Scientist: The target is a DUF4097 domain-containing protein from Thermococcaceae.

Target sequence: MIFHRIRKVIVNSVNGTITVEGVDDDFVTVEYEIHGEADVEVKQEGDTLIVREKPKERRIFGIIKTSSEGRADIWISVPRNVEVEISSVNGPIKAENCLVRSVNSTNSGITLKGVEVSEVRTVNGSITGSIELAKDLDVKAVNGRIELEIQDIEGDGMITAVNGSIKLTLTEFCDVTIIAKTVNGKVEAPPREGRYELRVHTVNGSVKVEVI

Starting minibinder: QSFAREAYDLAVEEQVAAAESPDGLEGLRRLLAILERMLEEQSDPRNRALLRALINVVEQQIRRRSQ

Computed backbone of the complex, before any changes:
């Protein structure tokens, strides 16, 4: 499926995997593969494309029942300047070379490759990968490891876990004062002062920040 | 979504505060009550799934700290 004049993509899944890739085209493509009893809705509203995967609903004696195992795996290509919002309940998320306003999961991992990103959140899952530009970064994982390489930072940042370790690899271009702490674990971070504050905090786990 | 962001932030911030407080168990119980009320009022299936996951995590922390 091909869509023109898109400035924003919103993609949601319940069980399906979401893959978003930035490309040099000026249009958006959407492909999906259905497994079992699932629906995919693709709708353009002005300059916003909305893609939603969910298990099928049925009525049994007037009660709505939803298939727990139906899924659709979704692949989206976007122009690099298109803003993307991604959410999933159980489907793994991968975003590459794109502009991610927010990415949220409940019970799945998030993999980032060379993205510009602001908000990343999961309850039960790890957050891993590389960030080309972190813009007012806010990363949260309740149960999961955070492991990120960050090329550049604009604005103050916060990376918080509750049950999980945090490992950050920053480049010399990251102009940050590092404020790192944990309640139960070790902190390894270089003394570094910069224009922005980067706060890194976990409760049960260690924090390691290194600069390369 | 504004709702999802608020639920994540509430759950994370209150769990951090509870870990740093001697009275943290009471804080976790209040957080649990708030999340359960939010679930009762929420109709969106994705927001309900998020709230159930957060409730489960908080319940596990309460059990861990009560032993």
């Amino acid at each position: 499926m091909i869509f023109h004049r898109i400035r924003k993509v919103i993609v949601n899944s319940v069980n399906g995997t979401i893959t978003v890739e930035g490309v040099d085209d000026d249009f958006v493509t959407v492909e999906y593969e259905i497994h079992g009893e699932a629906d995919v809705e693709v709708k353009q509203e002005g300059d916003t494309l909305i893609v939603r995967e969910k298990p099928k609903e049925r009525r049994i004696f007037g009660i709505i029942k939803t298939s727990s195992e139906g899924r659709a795996d979704i692949w989206i290509s976007v122009p690099r300047n298109v803003e993307v919002e991604i959410s999933s309940v159980n489907g793994p998320i991968k975003a590459e070379n794109c502009l991610v306003r927010s990415v949220n999961s409940t019970n799945s991992g998030i993999t980032l490759k060379g993205v510009e990103v602001s908000e990343v959140r999961t309850v039960n899952g790890s957050i891993t990968g590389s960030i080309e530009l972190a813009k007012d970064l806010d990363v949260k994982a309740v149960n999961g490891r955070i492991e990120l390489e960050i090329q550049d930072i604009e604005g103050d940042g916060m990376i918080t876990a509750v049950n999980g370790s945090i490992k950050l690899t920053l480049t010399e271009f990251c102009d940050v004062t590092i404020i790192a702490k944990t309640v139960n674990g070790k902190v390894e971070a270089p003394p570094r002062e910069g224009r922005y504050e980067l706060r890194v905090h976990t409760v049960n786990g260690s924090v390691k920040v290194e600069v390369i | 979504q504004s709702f999802a962001r608020e639920a994540y932030d509430l759950a994370v911030e209150e769990q951090v505060a509870a870990a740093e407080s001697p009275d943290g168990l009471e804080g976790l119980r209040r957080l649990l009550a708030i999340l359960e009320r939010m679930l009762e009022e929420q109709s969106d299936p994705r927001n309900r799934a998020l709230l159930r996951a957060l409730i489960n995590v908080v319940e596990q922390q309460i059990r861990r700290r009560s032993q």

Colleague: All the structures and binding outcomes here are computed predictions, not measurements.

Scientist: The first step is R64S, in the binder's helix 3, where R64 only grazes target N163. What is the expected outcome?

Colleague: Probably unchanged binding. Serine makes no lasting contact, so the arginine seems to contribute little. The starting design remains the baseline.

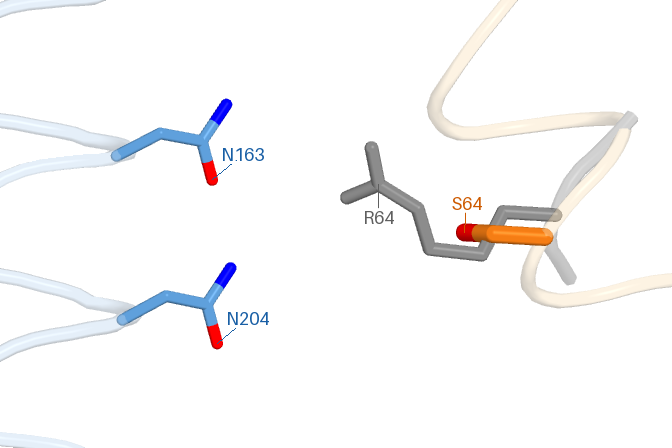
R64S near target N163 and N204, with the old side chain gray, the new one orange and target residues blue. Throughout, dashed lines are the polar contacts of just the one model drawn; a bond that most other predictions lack is treated as absent in the text.

Scientist: Next is D9W/V12I/L50N. In helix 1, D9 forms salt bridges with target R121 and K140, near the like-charged D138, and V12 rests on target K140 and T160. In helix 3, L50 brushes target T106 and V123. How would you characterise the effect?

Colleague: Very unfavourable: predicted binding drops sharply, and the binder cannot be reliably placed. Tryptophan removes the charge that pairs with two basic residues, a plausible cause, though the three swaps can't be separated.

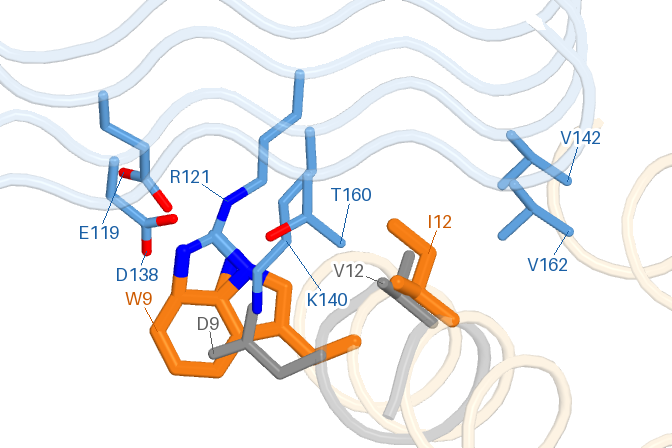
D9W and V12I, with target residues including R121, K140 and T160.

Scientist: Take D9E/E20D/L50H/V57L. Besides D9 and L50, this changes helix 1's E20, which has a salt bridge to target K181 and a hydrogen bond to H201, and helix 3's V57, which sits against target V142. Does it improve, impair or maintain binding?

Colleague: It likely impairs it severely, leaving no trustworthy pose. Both acids keep their charge but change length, so a shorter D20 might fall short of K181. The histidine or the larger leucine could also be responsible.

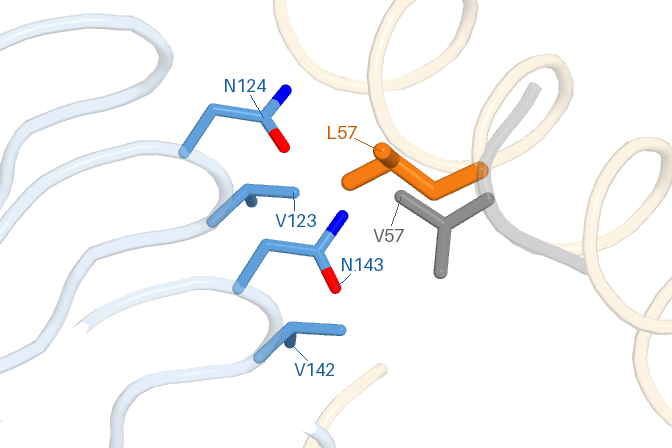
V57L laid onto the earlier design's pose, near target V123, N124, V142 and N143.

Scientist: In R5D/V12I/L50A/L54M, V12 and L50 change again. Helix 1's R5 just reaches target E119 and R121, and helix 3's L54 lies against target V123. Does this improve complementarity?

Colleague: No, modelled binding is much worse. D5 gains a salt bridge to target R121 but sits near the negative E119. I12, A50 and M54 keep their predecessors' partners, yet the binder's V57 loses target V142. The reshaped hydrophobic side chains may seat helix 3 less well.

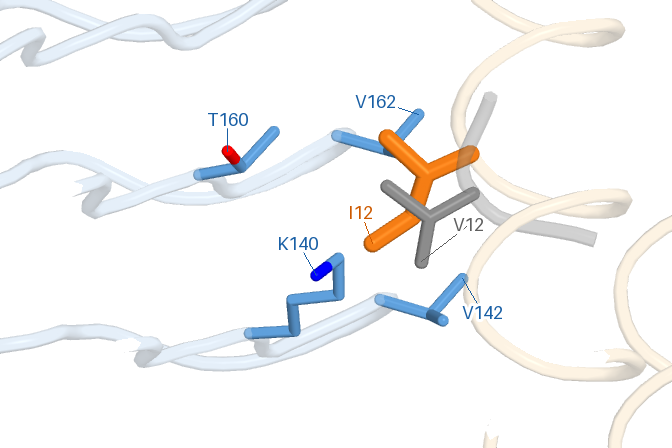
V12I among target K140, V142, T160 and V162.

Scientist: I'm deciding whether to order E40A/A49V/V57N. E40, in helix 2, has no regular target partner, while helix 3's A49 meets target V89 and V57 meets V142. Is it better or worse than the baseline?

Colleague: Neither, it's predicted to be about the same, so the baseline stays. A40 is clear of the target, V49 still meets V89, and N57 keeps V142 while hydrogen bonding to target N143. Gains and losses could be cancelling.

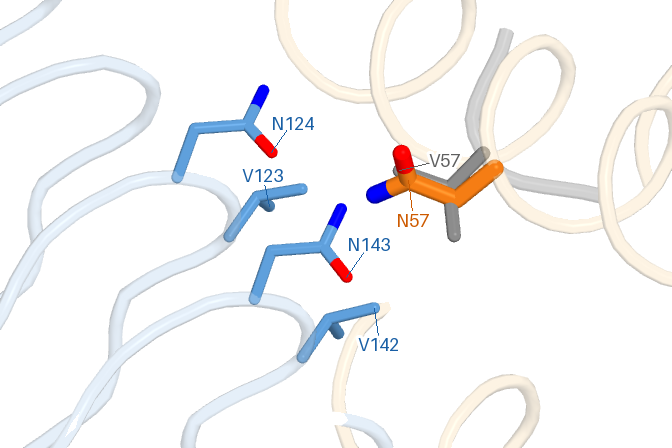
V57N beside target V123, N124, V142 and N143.

Scientist: L54Q alone changes the leucine resting on target V123. Can you tell me how binding shifts, if at all?

Colleague: It shifts far downward in the prediction, with no dependable placement. Because this is a single swap, position 54 clearly matters. A polar amide probably suits the valine surface poorly, and it may also disturb the binder's own helix packing.

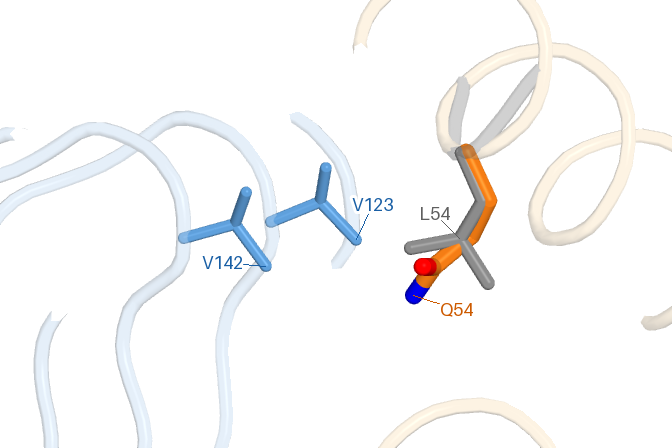
L54Q laid onto the earlier design's pose, near target V123 and V142.

Scientist: Now Y8R/Q15G/R46Q/L50Y. In helix 1, Y8 covers target N104, R121, T122 and V123 and hydrogen bonds to S105's backbone, while Q15 touches target V162. In helix 3, R46 lies on target N12 and V89, near the like-charged R52, and L50 skims T106 and V123. What should I expect?

Colleague: Probably greatly diminished binding, and the pose is uncertain. Arginine at 8 would replace a broad aromatic contact with a positive charge beside target R121, and glycine tends to destabilise helices. Neither is tested alone.

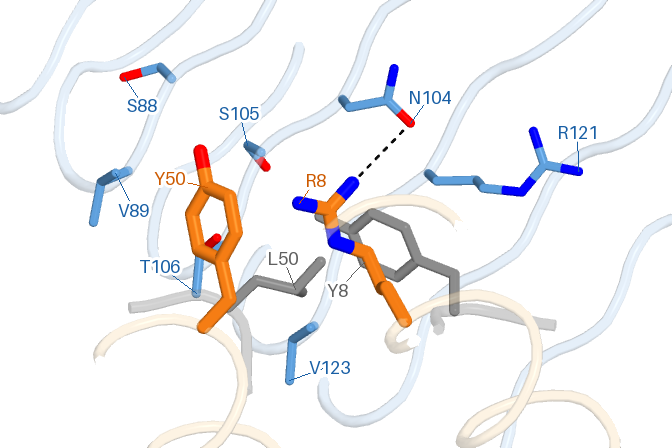
Y8R and L50Y, with target residues including T106, R121 and V123.

Scientist: R46W/L50Y/A53N/R64S changes R46, L50 and R64 again, plus A53, which nestles against target V123. What is the effect of these helix 3 swaps?

Colleague: Strongly unfavourable in the prediction, with no reliable binding position. R64S is neutral alone, which points toward the other three. Two bulky aromatics and an amide may crowd the face that meets the target's loops.

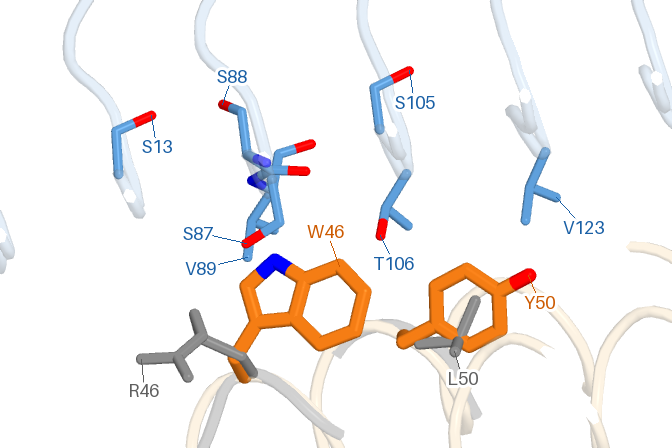
R46W and L50Y laid onto the earlier design's pose, near target V89, T106 and V123.

Scientist: Consider E26R/A49P/V57N. Helix 2's E26 has no consistent target contact, and A49 and V57 meet target V89 and V142. Is binding improved, impaired or maintained?

Colleague: Likely heavily impaired. R26 stays clear of the target and P49 still meets V89, but N57 only skims V142 and N143. The binder also loses E20's salt bridge to target K181 and R46's contact with target N12. Proline may distort helix 3, though the asparagine could contribute too.

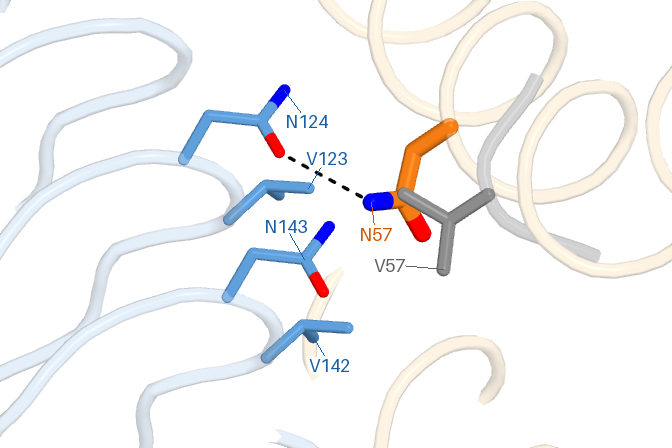
V57N with target V123, N124, V142 and N143.

Scientist: In E13D/Q15M/E40A, neither helix 1's E13 nor helix 2's E40 engages the target, and Q15 touches target V162. Does the interface fit better?

Colleague: Yes, predicted binding improves, and this becomes the baseline. M15 spans target V142 and V162, D13 grazes K140, and A40 makes no contact. A flexible hydrophobic side chain across two valines is the likeliest explanation, though the three swaps share the credit.

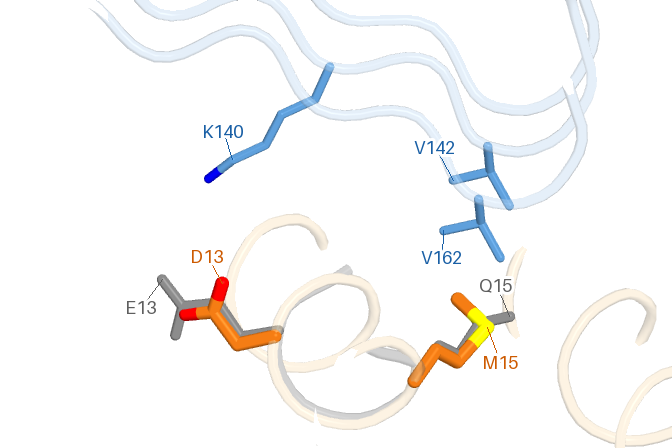
Q15M and E13D beside target K140, V142 and V162.

Scientist: Would Y8Q/D9E/L50M/Q60Y be a better or worse order than that? Y8 now covers target R121, T122, V123, K140 and V142, hydrogen bonding to the backbones of T122 and K140. D9 has both salt bridges, L50 brushes target T106 and V123, and helix 3's Q60 has no partner.

Colleague: Neither, the prediction is about level, and the baseline stays. Q8 retains only target R121 and the T122 hydrogen bond, and E9 merely brushes R121 and K140. M50 skims target S105, T106 and V123, while Y60 stays free. The contacts don't explain why those losses are tolerated.

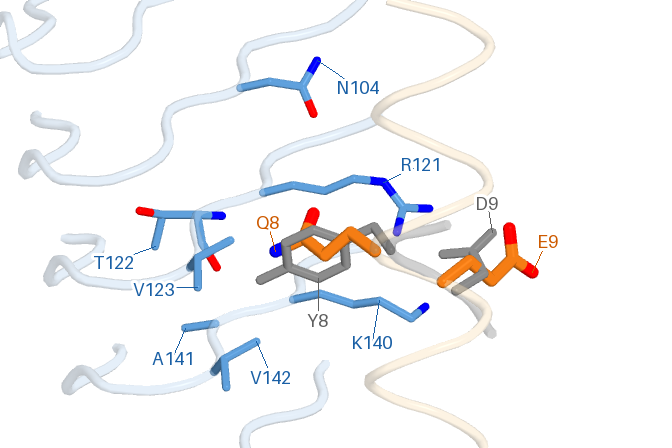
Y8Q and D9E, with target residues including R121, T122 and K140.

Scientist: In E6R/E26R/R46A/E59R, the three glutamates, one per helix, have no lasting target contacts, and R46 lies on target N12 and V89. Which way, if any, does binding shift?

Colleague: Upward, by prediction, so all four swaps enter the baseline. The new arginines don't engage the target, and A46 only grazes V89. No new contact accounts for the gain. The more positive overall charge or the reduced bulk at 46 might help.

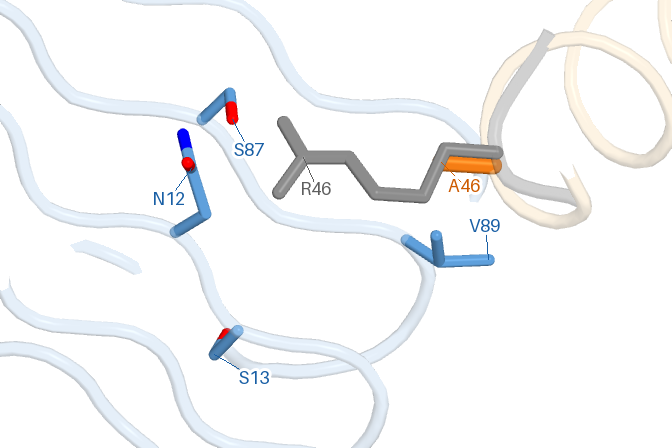
R46A near target N12, S13, S87 and V89.

Scientist: Next is L50M by itself, where leucine lightly touches target T106 and V123. What outcome is expected?

Colleague: Probably improved binding, and it is carried forward. Methionine touches the same pair just as lightly, while the binder's D9 no longer sits close to target D138. The unbranched side chain may let the helices settle better, but the contacts offer little evidence.

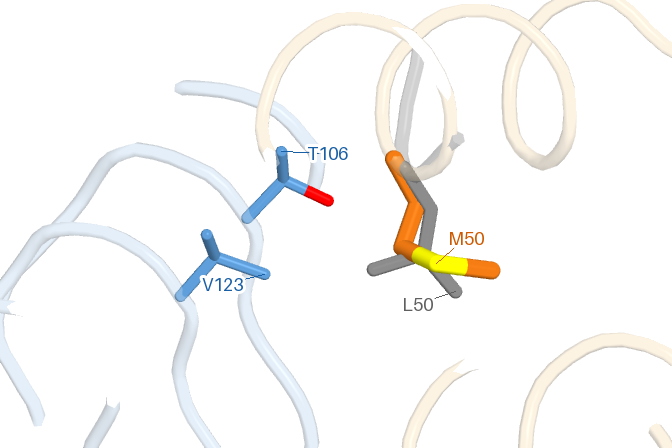
L50M beside target T106 and V123.

Scientist: Then R5A/D9N/E20L/A53R. R5 lies against the like-charged target R121, D9 pairs with R121 and K140, E20 holds K181 and H201, and A53 meets V123. How would you describe the effect?

Colleague: Predicted binding suffers badly, and the binder adopts a different pose. A5 grazes target E85 and N104, N9 touches and hydrogen bonds to R121, L20 rests on H201, and R53 lies on V89. Losing the salt bridges at 9 and 20 while enlarging 53 plausibly dislodges it.

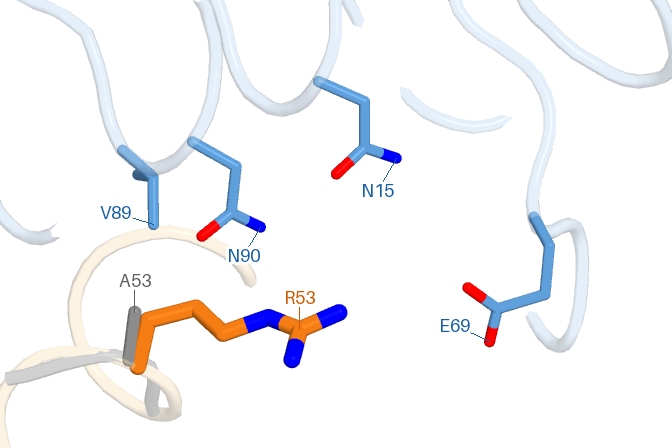
A53R with the old binder laid onto the new pose, near target N15, E69, V89 and N90.

Scientist: What about V57N alone, replacing the valine against target V142? Does that improve, impair or maintain binding?

Colleague: It likely impairs it greatly. N57 keeps V142 and hydrogen bonds to target N124 and N143, but the binder's Y8 loses V142. Those bonds apparently don't make up for disturbing the hydrophobic cluster. The same swap is tolerated alongside E40A/A49V in the starting design, so its cost seems to depend on context.

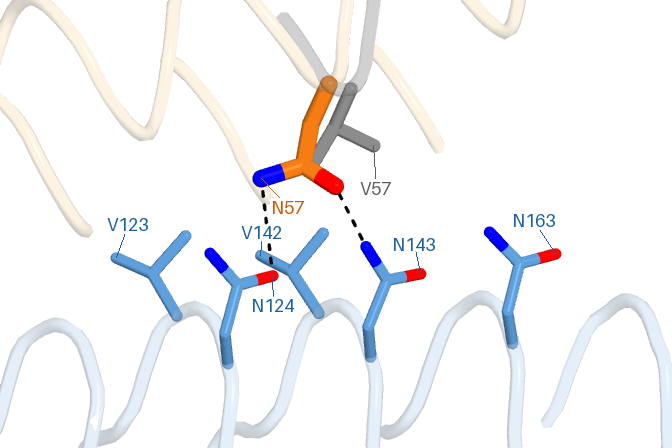
V57N among target V123, N124, V142, N143 and N163.

Scientist: N56A changes a helix 3 residue with no regular target partner. Does it improve complementarity?

Colleague: No, modelled binding is essentially unchanged, and the baseline stays. A56 has no partner either. The binder's D9 is again near target D138, which suggests that this proximity matters little.

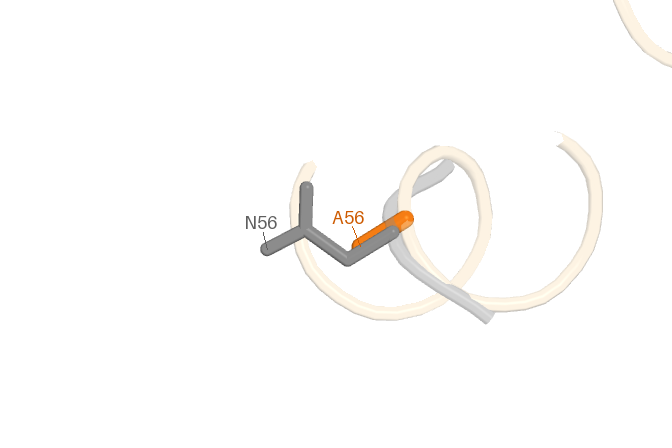
N56A, with no target residue close enough to be drawn.

Scientist: Which design is best overall?

Colleague: The one combining E13D/Q15M/E40A, E6R/E26R/R46A/E59R and L50M. It is predicted to bind far better than the start, with a confidently modelled interface.

Final sequence: QSFARRAYDLAVDEMVAAAESPDGLRGLRRLLAILERMLAEQSDPANRAMLRALINVVRQQIRRRSQ

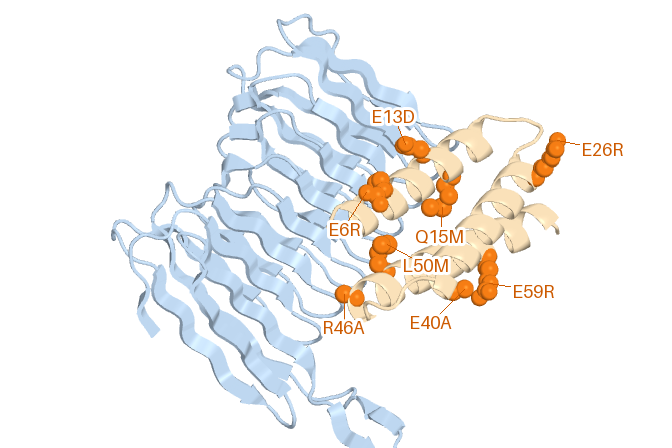
The final complex, with the target pale blue, the binder pale orange and side chains differing from the start as orange spheres.

Scientist: So what does this target want from a binder?

Colleague: The predictions favour hydrophobic side chains over the target's loop valines. Binder A53 and L54 cover V123, V57 meets V142, M15 spans V142 and V162, and V16 and A19 meet V203. Single swaps give the firmest support to leucine at 54, valine at 57 and methionine at 50.

Along the target's strands, the best design uses binder Y8 for broad packing and backbone hydrogen bonds, V12 against K140, and acids at 9 and 20 to pair with R121, K140 and K181. Y8Q/D9E is tolerated in one combination, so those exact residues may not be essential. Binder positions 56 and 64 appear permissive.

The predictions argue against polar amides at 54 and, in most settings, 57, even when they add hydrogen bonds. On weaker evidence from combined swaps, they also disfavour removing the acids at 9 and 20, enlarging 53, putting aromatics at 50, and placing proline or glycine in the contacting helices.